Engineer: What surface of the target does this minibinder cover?

Analyst: A patch of helices and loops on coproporphyrin III ferrochelatase from Bacilli, where aromatic and aliphatic side chains lie among positively charged ones. All structures and outcomes here are computed, and none is confirmed by experiment.

Engineer: The target sequence is MTKKKIGLLVMAYGTPRSLDEVEAYYTHIRRGRKPSPEALADLIRRYEAIGGISPLAKITEAQAQGLADELNKRYEQYEFKAYLGLKHITPFIEDAVAQMKQDGVDEAISIVLAPHYSTFSVKSYNERAHETAAKQGVTLYSVDSWYDEPKFIDYWAMQLKKISLYFQ

The starting binder, our first template, is MSKKTKTHKIKAGDVTVTFDTDTGIVTISTDIKNPDDDVSFFAKAKPGKAEVEIFDADGDPLVVVRF

What does the loop substitution Ala57→Ile do?

Analyst: It ranks worse. The binder's Ala57 hydrogen-bonds through its backbone to the target's Arg31. A branched side chain might crowd that loop, but the model cannot place this variant reliably.

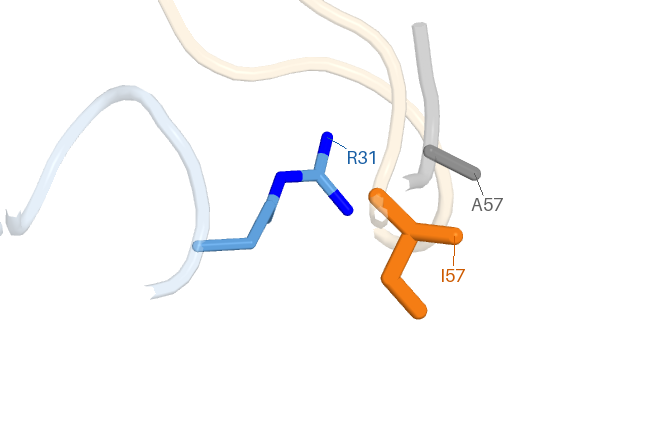
Ala57→Ile near the target's Arg31, overlaid on the template's pose, with the old side chain gray, the new one orange and target residues blue. Throughout, dashed lines are the polar contacts of just the one model drawn; the discussion ignores those that don't recur across predictions.

Engineer: What about Asp36→Asn with Phe42→Tyr?

Analyst: Computed binding goes down, and the pose is uncertain. The binder's Asp36 forms a salt bridge with the target's Lys87, which neutral asparagine cannot do. Its Phe42, on a strand, nestles among the target's Tyr25, Tyr26, Ile29, Leu43 and Tyr47, where an added hydroxyl may fit poorly. Either could be responsible.

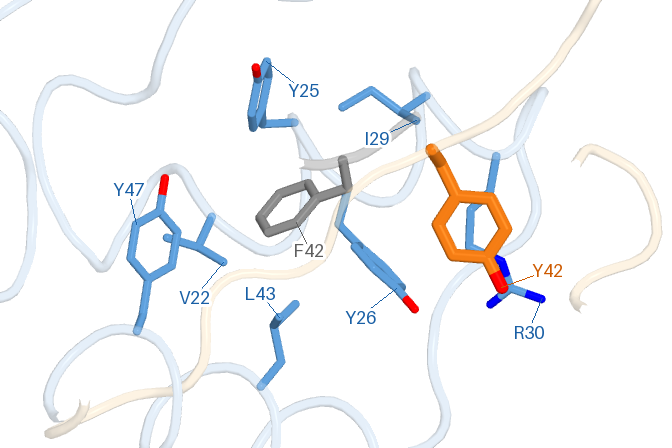
Phe42→Tyr on the template's pose, amid the target's Tyr25, Tyr26, Ile29, Leu43 and Tyr47.

Engineer: And Pro47→Arg with Lys49→Tyr?

Analyst: A predicted loss, with no dependable pose. The binder's loop residue Pro47 has no lasting contact, and its strand residue Lys49 only grazes the target's Ala49, so contacts leave this unexplained.

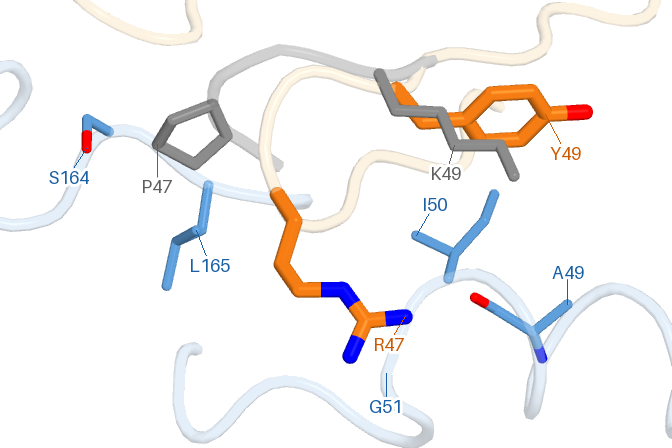
Lys49→Tyr and Pro47→Arg on the template's pose, near the target's Ala49, Ile50 and Gly51.

Engineer: The next round combines Thr23→Ser, Lys33→Trp and Phe55→Ile.

Analyst: That variant is less likely to bind, by the model, and its placement is unresolved. The binder's loop residues Thr23 and Lys33 make no consistent contact, but its Phe55 lies from a strand against the target's Tyr26, Ile29 and Arg30. Isoleucine may cover them less well than a flat ring, though its effect is not isolated.

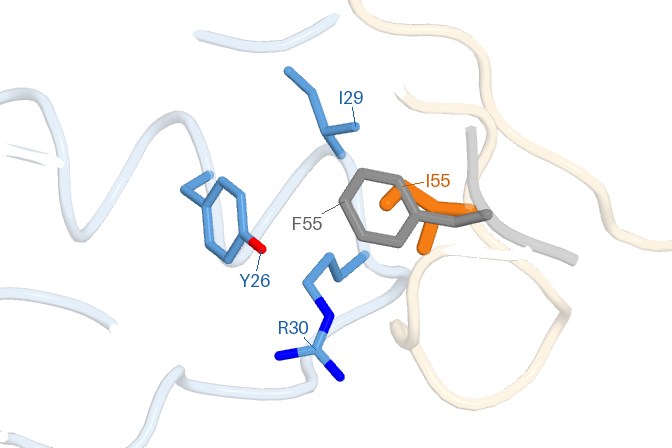
Phe55→Ile on the template's pose, beside the target's Tyr26, Ile29 and Arg30.

Engineer: How do Thr23→Tyr and Glu51→Leu fare?

Analyst: They make a poorer predicted binder, again without a trustworthy pose. The binder's strand residue Glu51 pairs with the target's Arg46, and leucine has no charge to offer. That is a plausible cause, although the tyrosine may contribute.

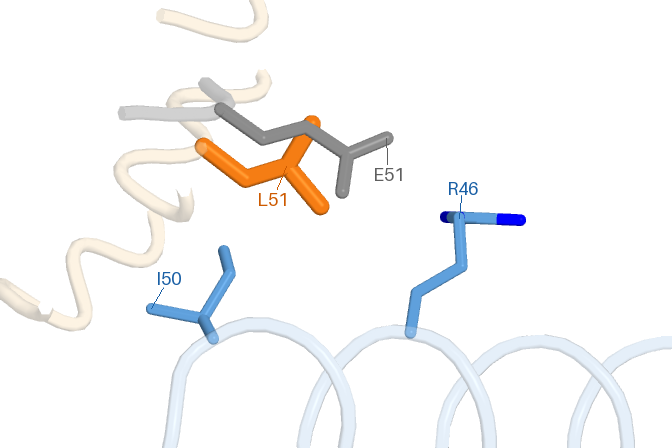
Glu51→Leu on the template's pose, near the target's Arg46 and Ile50.

Engineer: And Thr23→Val with Asp36→Leu?

Analyst: The pair ranks worse, with no clear pose. Leucine at binder position 36 can neither pair with the target's Lys87 nor keep the side-chain hydrogen bond to its Ser124. Both replacements of Asp36 remove the charge, suggesting it helps, but neither comes alone.

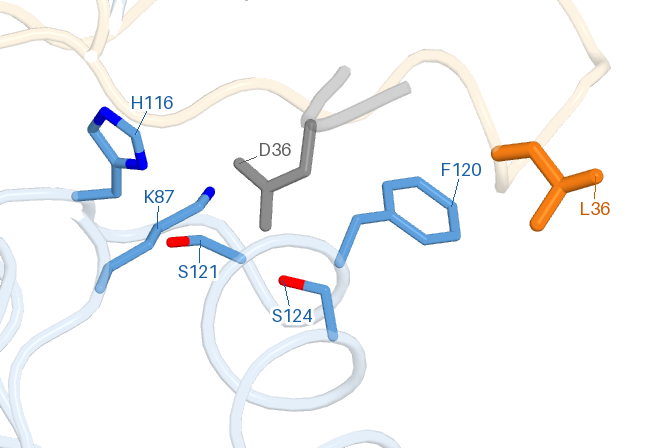
Asp36→Leu on the template's pose, near the target's Lys87, Phe120 and Ser124.

Engineer: What happens with Asp22→Glu, Lys44→Ile and Lys46→Ala?

Analyst: A large predicted gain, and this becomes the template. The binder's strand residue Lys44 holds a positive charge close to the target's Arg46. Isoleucine removes it, still packs against the target's Arg46 and Tyr47, and adds its Ile50. The binder's new Ala46 also settles against that Ile50, which the lysine only brushed, while its loop residue Glu22 stays out of steady contact.

Less repulsion and better nonpolar packing probably explain the result, though credit cannot be divided. It comes despite the binder's Asp36 losing its links to the target's Arg31 and Lys87.

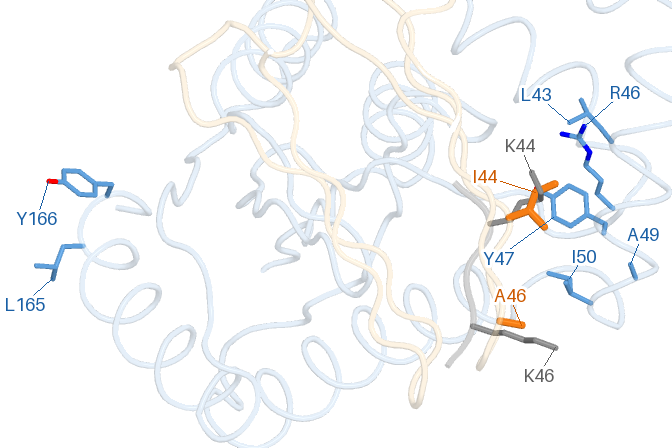
Lys44→Ile and Lys46→Ala beside the target's Arg46, Tyr47 and Ile50.

Engineer: From there, what about Phe41→Lys, Ile44→Leu and Ala57→Trp?

Analyst: Computed binding goes down sharply. The binder's Lys41 and Leu44 keep their predecessors' partners, and its Trp57 adds packing on the target's Arg31, so the contacts give no clear reason. Placing a charge against the target's Tyr13 and Tyr117 may be costly, as may the altered shape at binder position 44.

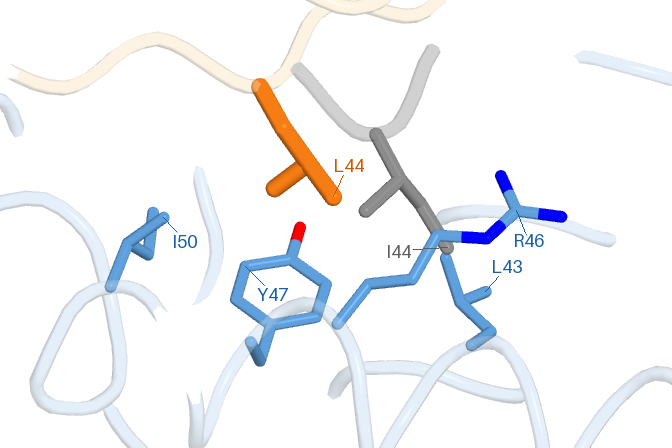
Ile44→Leu beside the target's Leu43, Arg46, Tyr47 and Ile50.

Engineer: And Val39→Leu with Phe41→Pro?

Analyst: This is a better predicted binder, and both carry forward. The binder's loop residue Leu39 rests on the target's Phe120, as valine does. On the adjoining strand, Pro41 keeps the backbone hydrogen bond and packing with the target's Tyr13, while trading its Tyr117 for Phe120. The binder's Pro35 also meets that Phe120, and its Asp36 regains the target's Lys87. Together the substitutions may seat this loop more snugly around the aromatic ring.

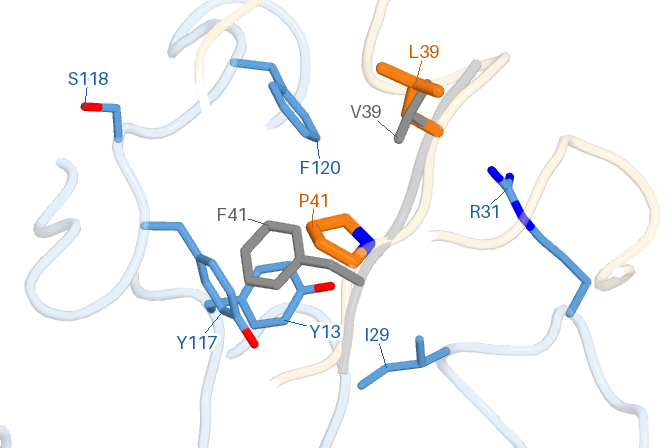
Phe41→Pro and Val39→Leu near the target's Tyr13, Tyr117 and Phe120.

Engineer: What does Gly59→Asp do alone?

Analyst: It ranks worse. The binder's loop residue Gly59 makes a backbone hydrogen bond to the target's Arg30, which aspartate exchanges for salt bridges to that arginine and Arg33. Although new hydrogen bonds appear elsewhere, the binder's Asp60 loses the target's Arg33, and its Phe55 leaves the target's Tyr26 and Ile29. The new charge pairs seem not to repay the disturbance around them.

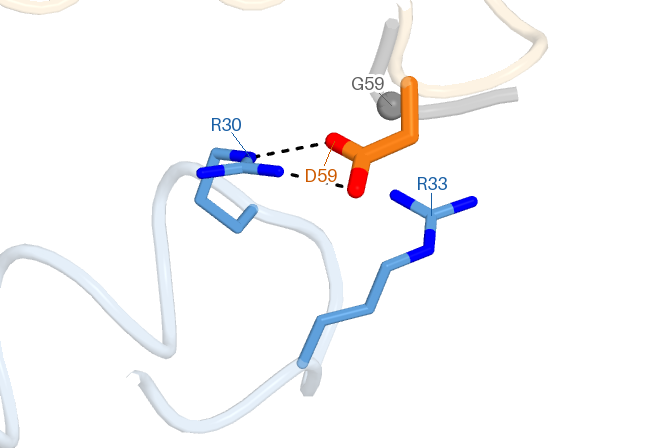
Gly59→Asp by the target's Arg30 and Arg33, with the old binder laid onto the new pose.

Engineer: And Asp14→Thr?

Analyst: Computed binding goes up, so Thr14 joins the template. Neither residue at this binder position touches the target consistently, so contacts do not explain it. It lies in a strand, and threonine's preference for strands might steady the fold.

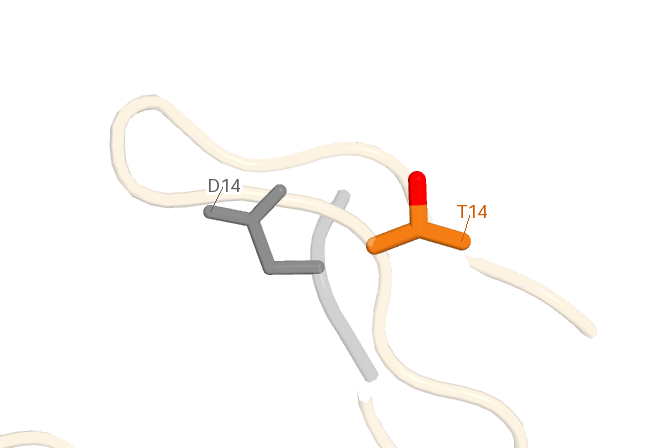
Asp14→Thr, with no target residue close enough to draw.

Engineer: How about Ile44→Val with Gly59→Asp?

Analyst: A large predicted loss. The binder's Val44 still meets the target's Arg46, Tyr47 and Ile50, but with less bulk. Its Asp59 again pairs with the target's Arg30 and Arg33, while its Phe55 and Asp60 lose partners and its Glu53 loses the target's Tyr26. The drop exceeds that for aspartate alone, hinting that valine underfills the site, although the templates differ.

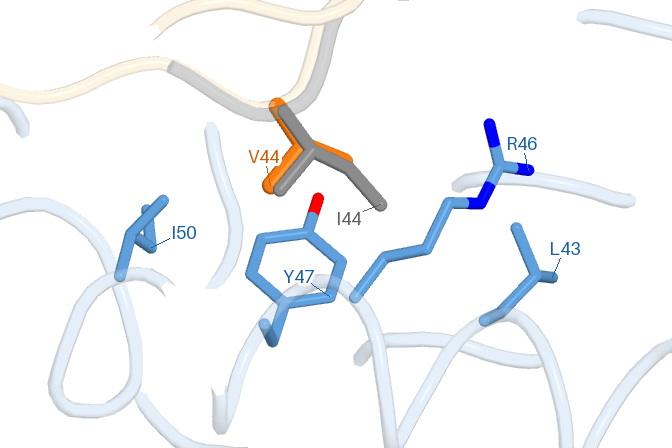
Ile44→Val beside the target's Leu43, Arg46, Tyr47 and Ile50.

Engineer: What about shortening an acid, Glu53→Asp?

Analyst: It ranks about the same, and the template keeps glutamate. This binder strand position retains its salt bridge to the target's Arg46 but drops the hydrogen bond to its Tyr26, suggesting that bond is dispensable.

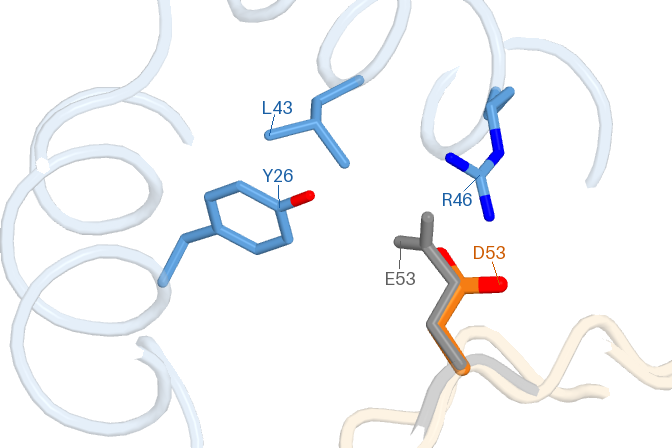
Glu53→Asp near the target's Tyr26, Leu43 and Arg46.

Engineer: And Ala57→Pro with Gly59→Asp?

Analyst: Far less likely to bind, by the model. The binder's Pro57 only skims the target's Arg31 and Arg33. Its Asp59 now forms a salt bridge only with the target's Arg30, and its Phe55 and Asp60 again lose the target's Ile29 and Arg33, respectively. Adding proline while removing glycine may restrict the loop too much.

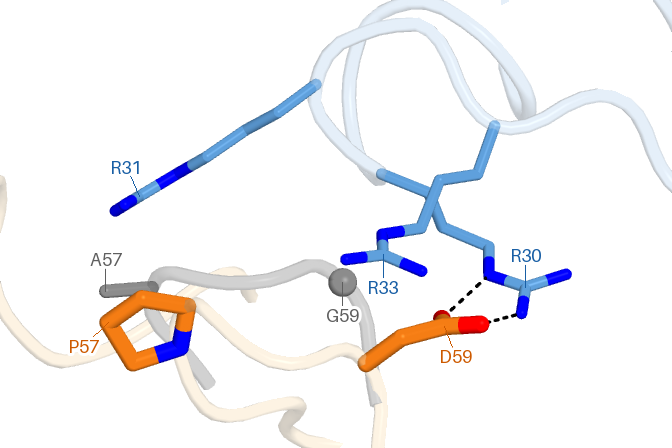
Gly59→Asp and Ala57→Pro near the target's Arg30, Arg31 and Arg33.

Engineer: What comes of Pro35→Leu, Phe42→Thr and Ala45→Thr?

Analyst: The variant ranks far worse. The binder's Leu35 stays on the target's Phe120, and position 45 still only grazes its Ile50. But the binder's Thr42 reaches just the target's Tyr26 and Ile29, abandoning Tyr25, Leu43 and Tyr47. Hydrogen bonds from the binder's Asp36, Ser40 and Glu53 also disappear. An underfilled hydrophobic pocket is the likeliest cause, though it is not isolated.

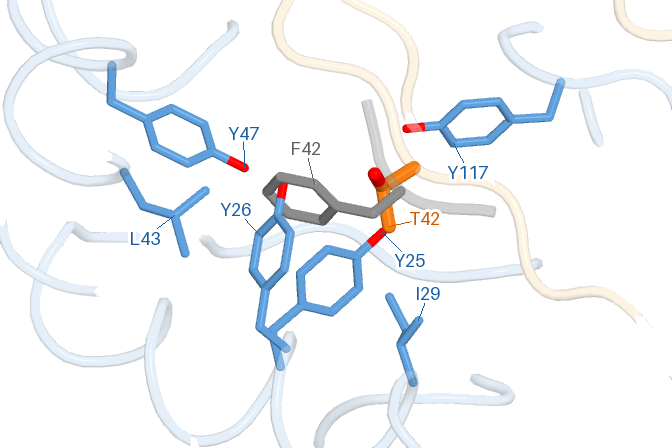
Phe42→Thr amid the target's Tyr25, Tyr26, Ile29, Leu43 and Tyr47.

Engineer: And Leu39→Gln with Glu51→Lys?

Analyst: A much poorer predicted binder, with a shifted pose. The binder's polar Gln39 leaves the target's Phe120, and its Lys51 turns a salt bridge with the target's Arg46 into a meeting of like charges. Its Asp36 gains a salt bridge to the target's Arg31, but hydrogen bonds to the target's Ser124, Arg31 and Ile29 are lost. Either substitution could drive the decline.

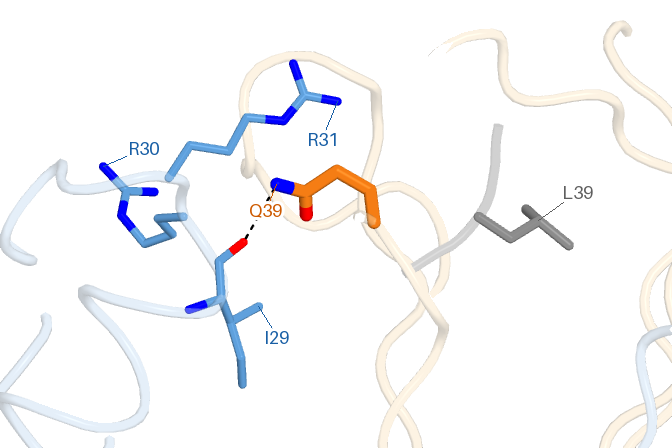
Leu39→Gln near the target's Ile29, Arg30 and Arg31, with the old binder laid onto the new pose.

Engineer: Which design comes out best overall?

Analyst: The one carrying Asp14→Thr, Asp22→Glu, Val39→Leu, Phe41→Pro, Lys44→Ile and Lys46→Ala. It ranks far better than the start, with a confidently predicted interface.

Its sequence is MSKKTKTHKIKAGTVTVTFDTETGIVTISTDIKNPDDDLSPFAIAAPGKAEVEIFDADGDPLVVVRF

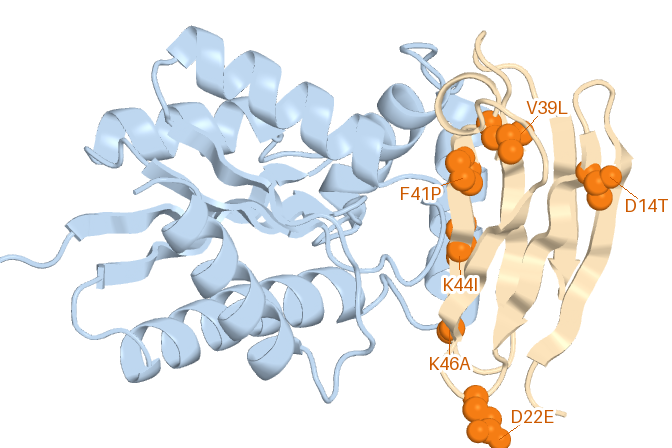
The whole final complex, with the target pale blue, the binder pale orange and side chains that differ from the start as orange spheres.

Engineer: So what does this target want from a binder?

Analyst: The predictions favor nonpolar packing flanked by well-placed acids. On the binder, that means Phe42 filling the pocket between the target's Tyr25, Tyr26, Ile29, Leu43 and Tyr47, with Phe55 against its Tyr26, Ile29 and Arg30. The binder's Ile44 and small Ala46 cover the target's Ile50, while its Pro35, Leu39 and Pro41 gather around the target's Phe120.

Binder acids suit positions 51 and 53 opposite the target's Arg46, 36 opposite its Lys87, and 60 opposite its Arg33. The predictions disfavor lysine facing the target's Arg46, polar replacements in the packed positions, and departures from the binder's Ala57 and Gly59, even when these add salt bridges. Most of these preferences are inferred from combined substitutions, so each position's own contribution remains uncertain.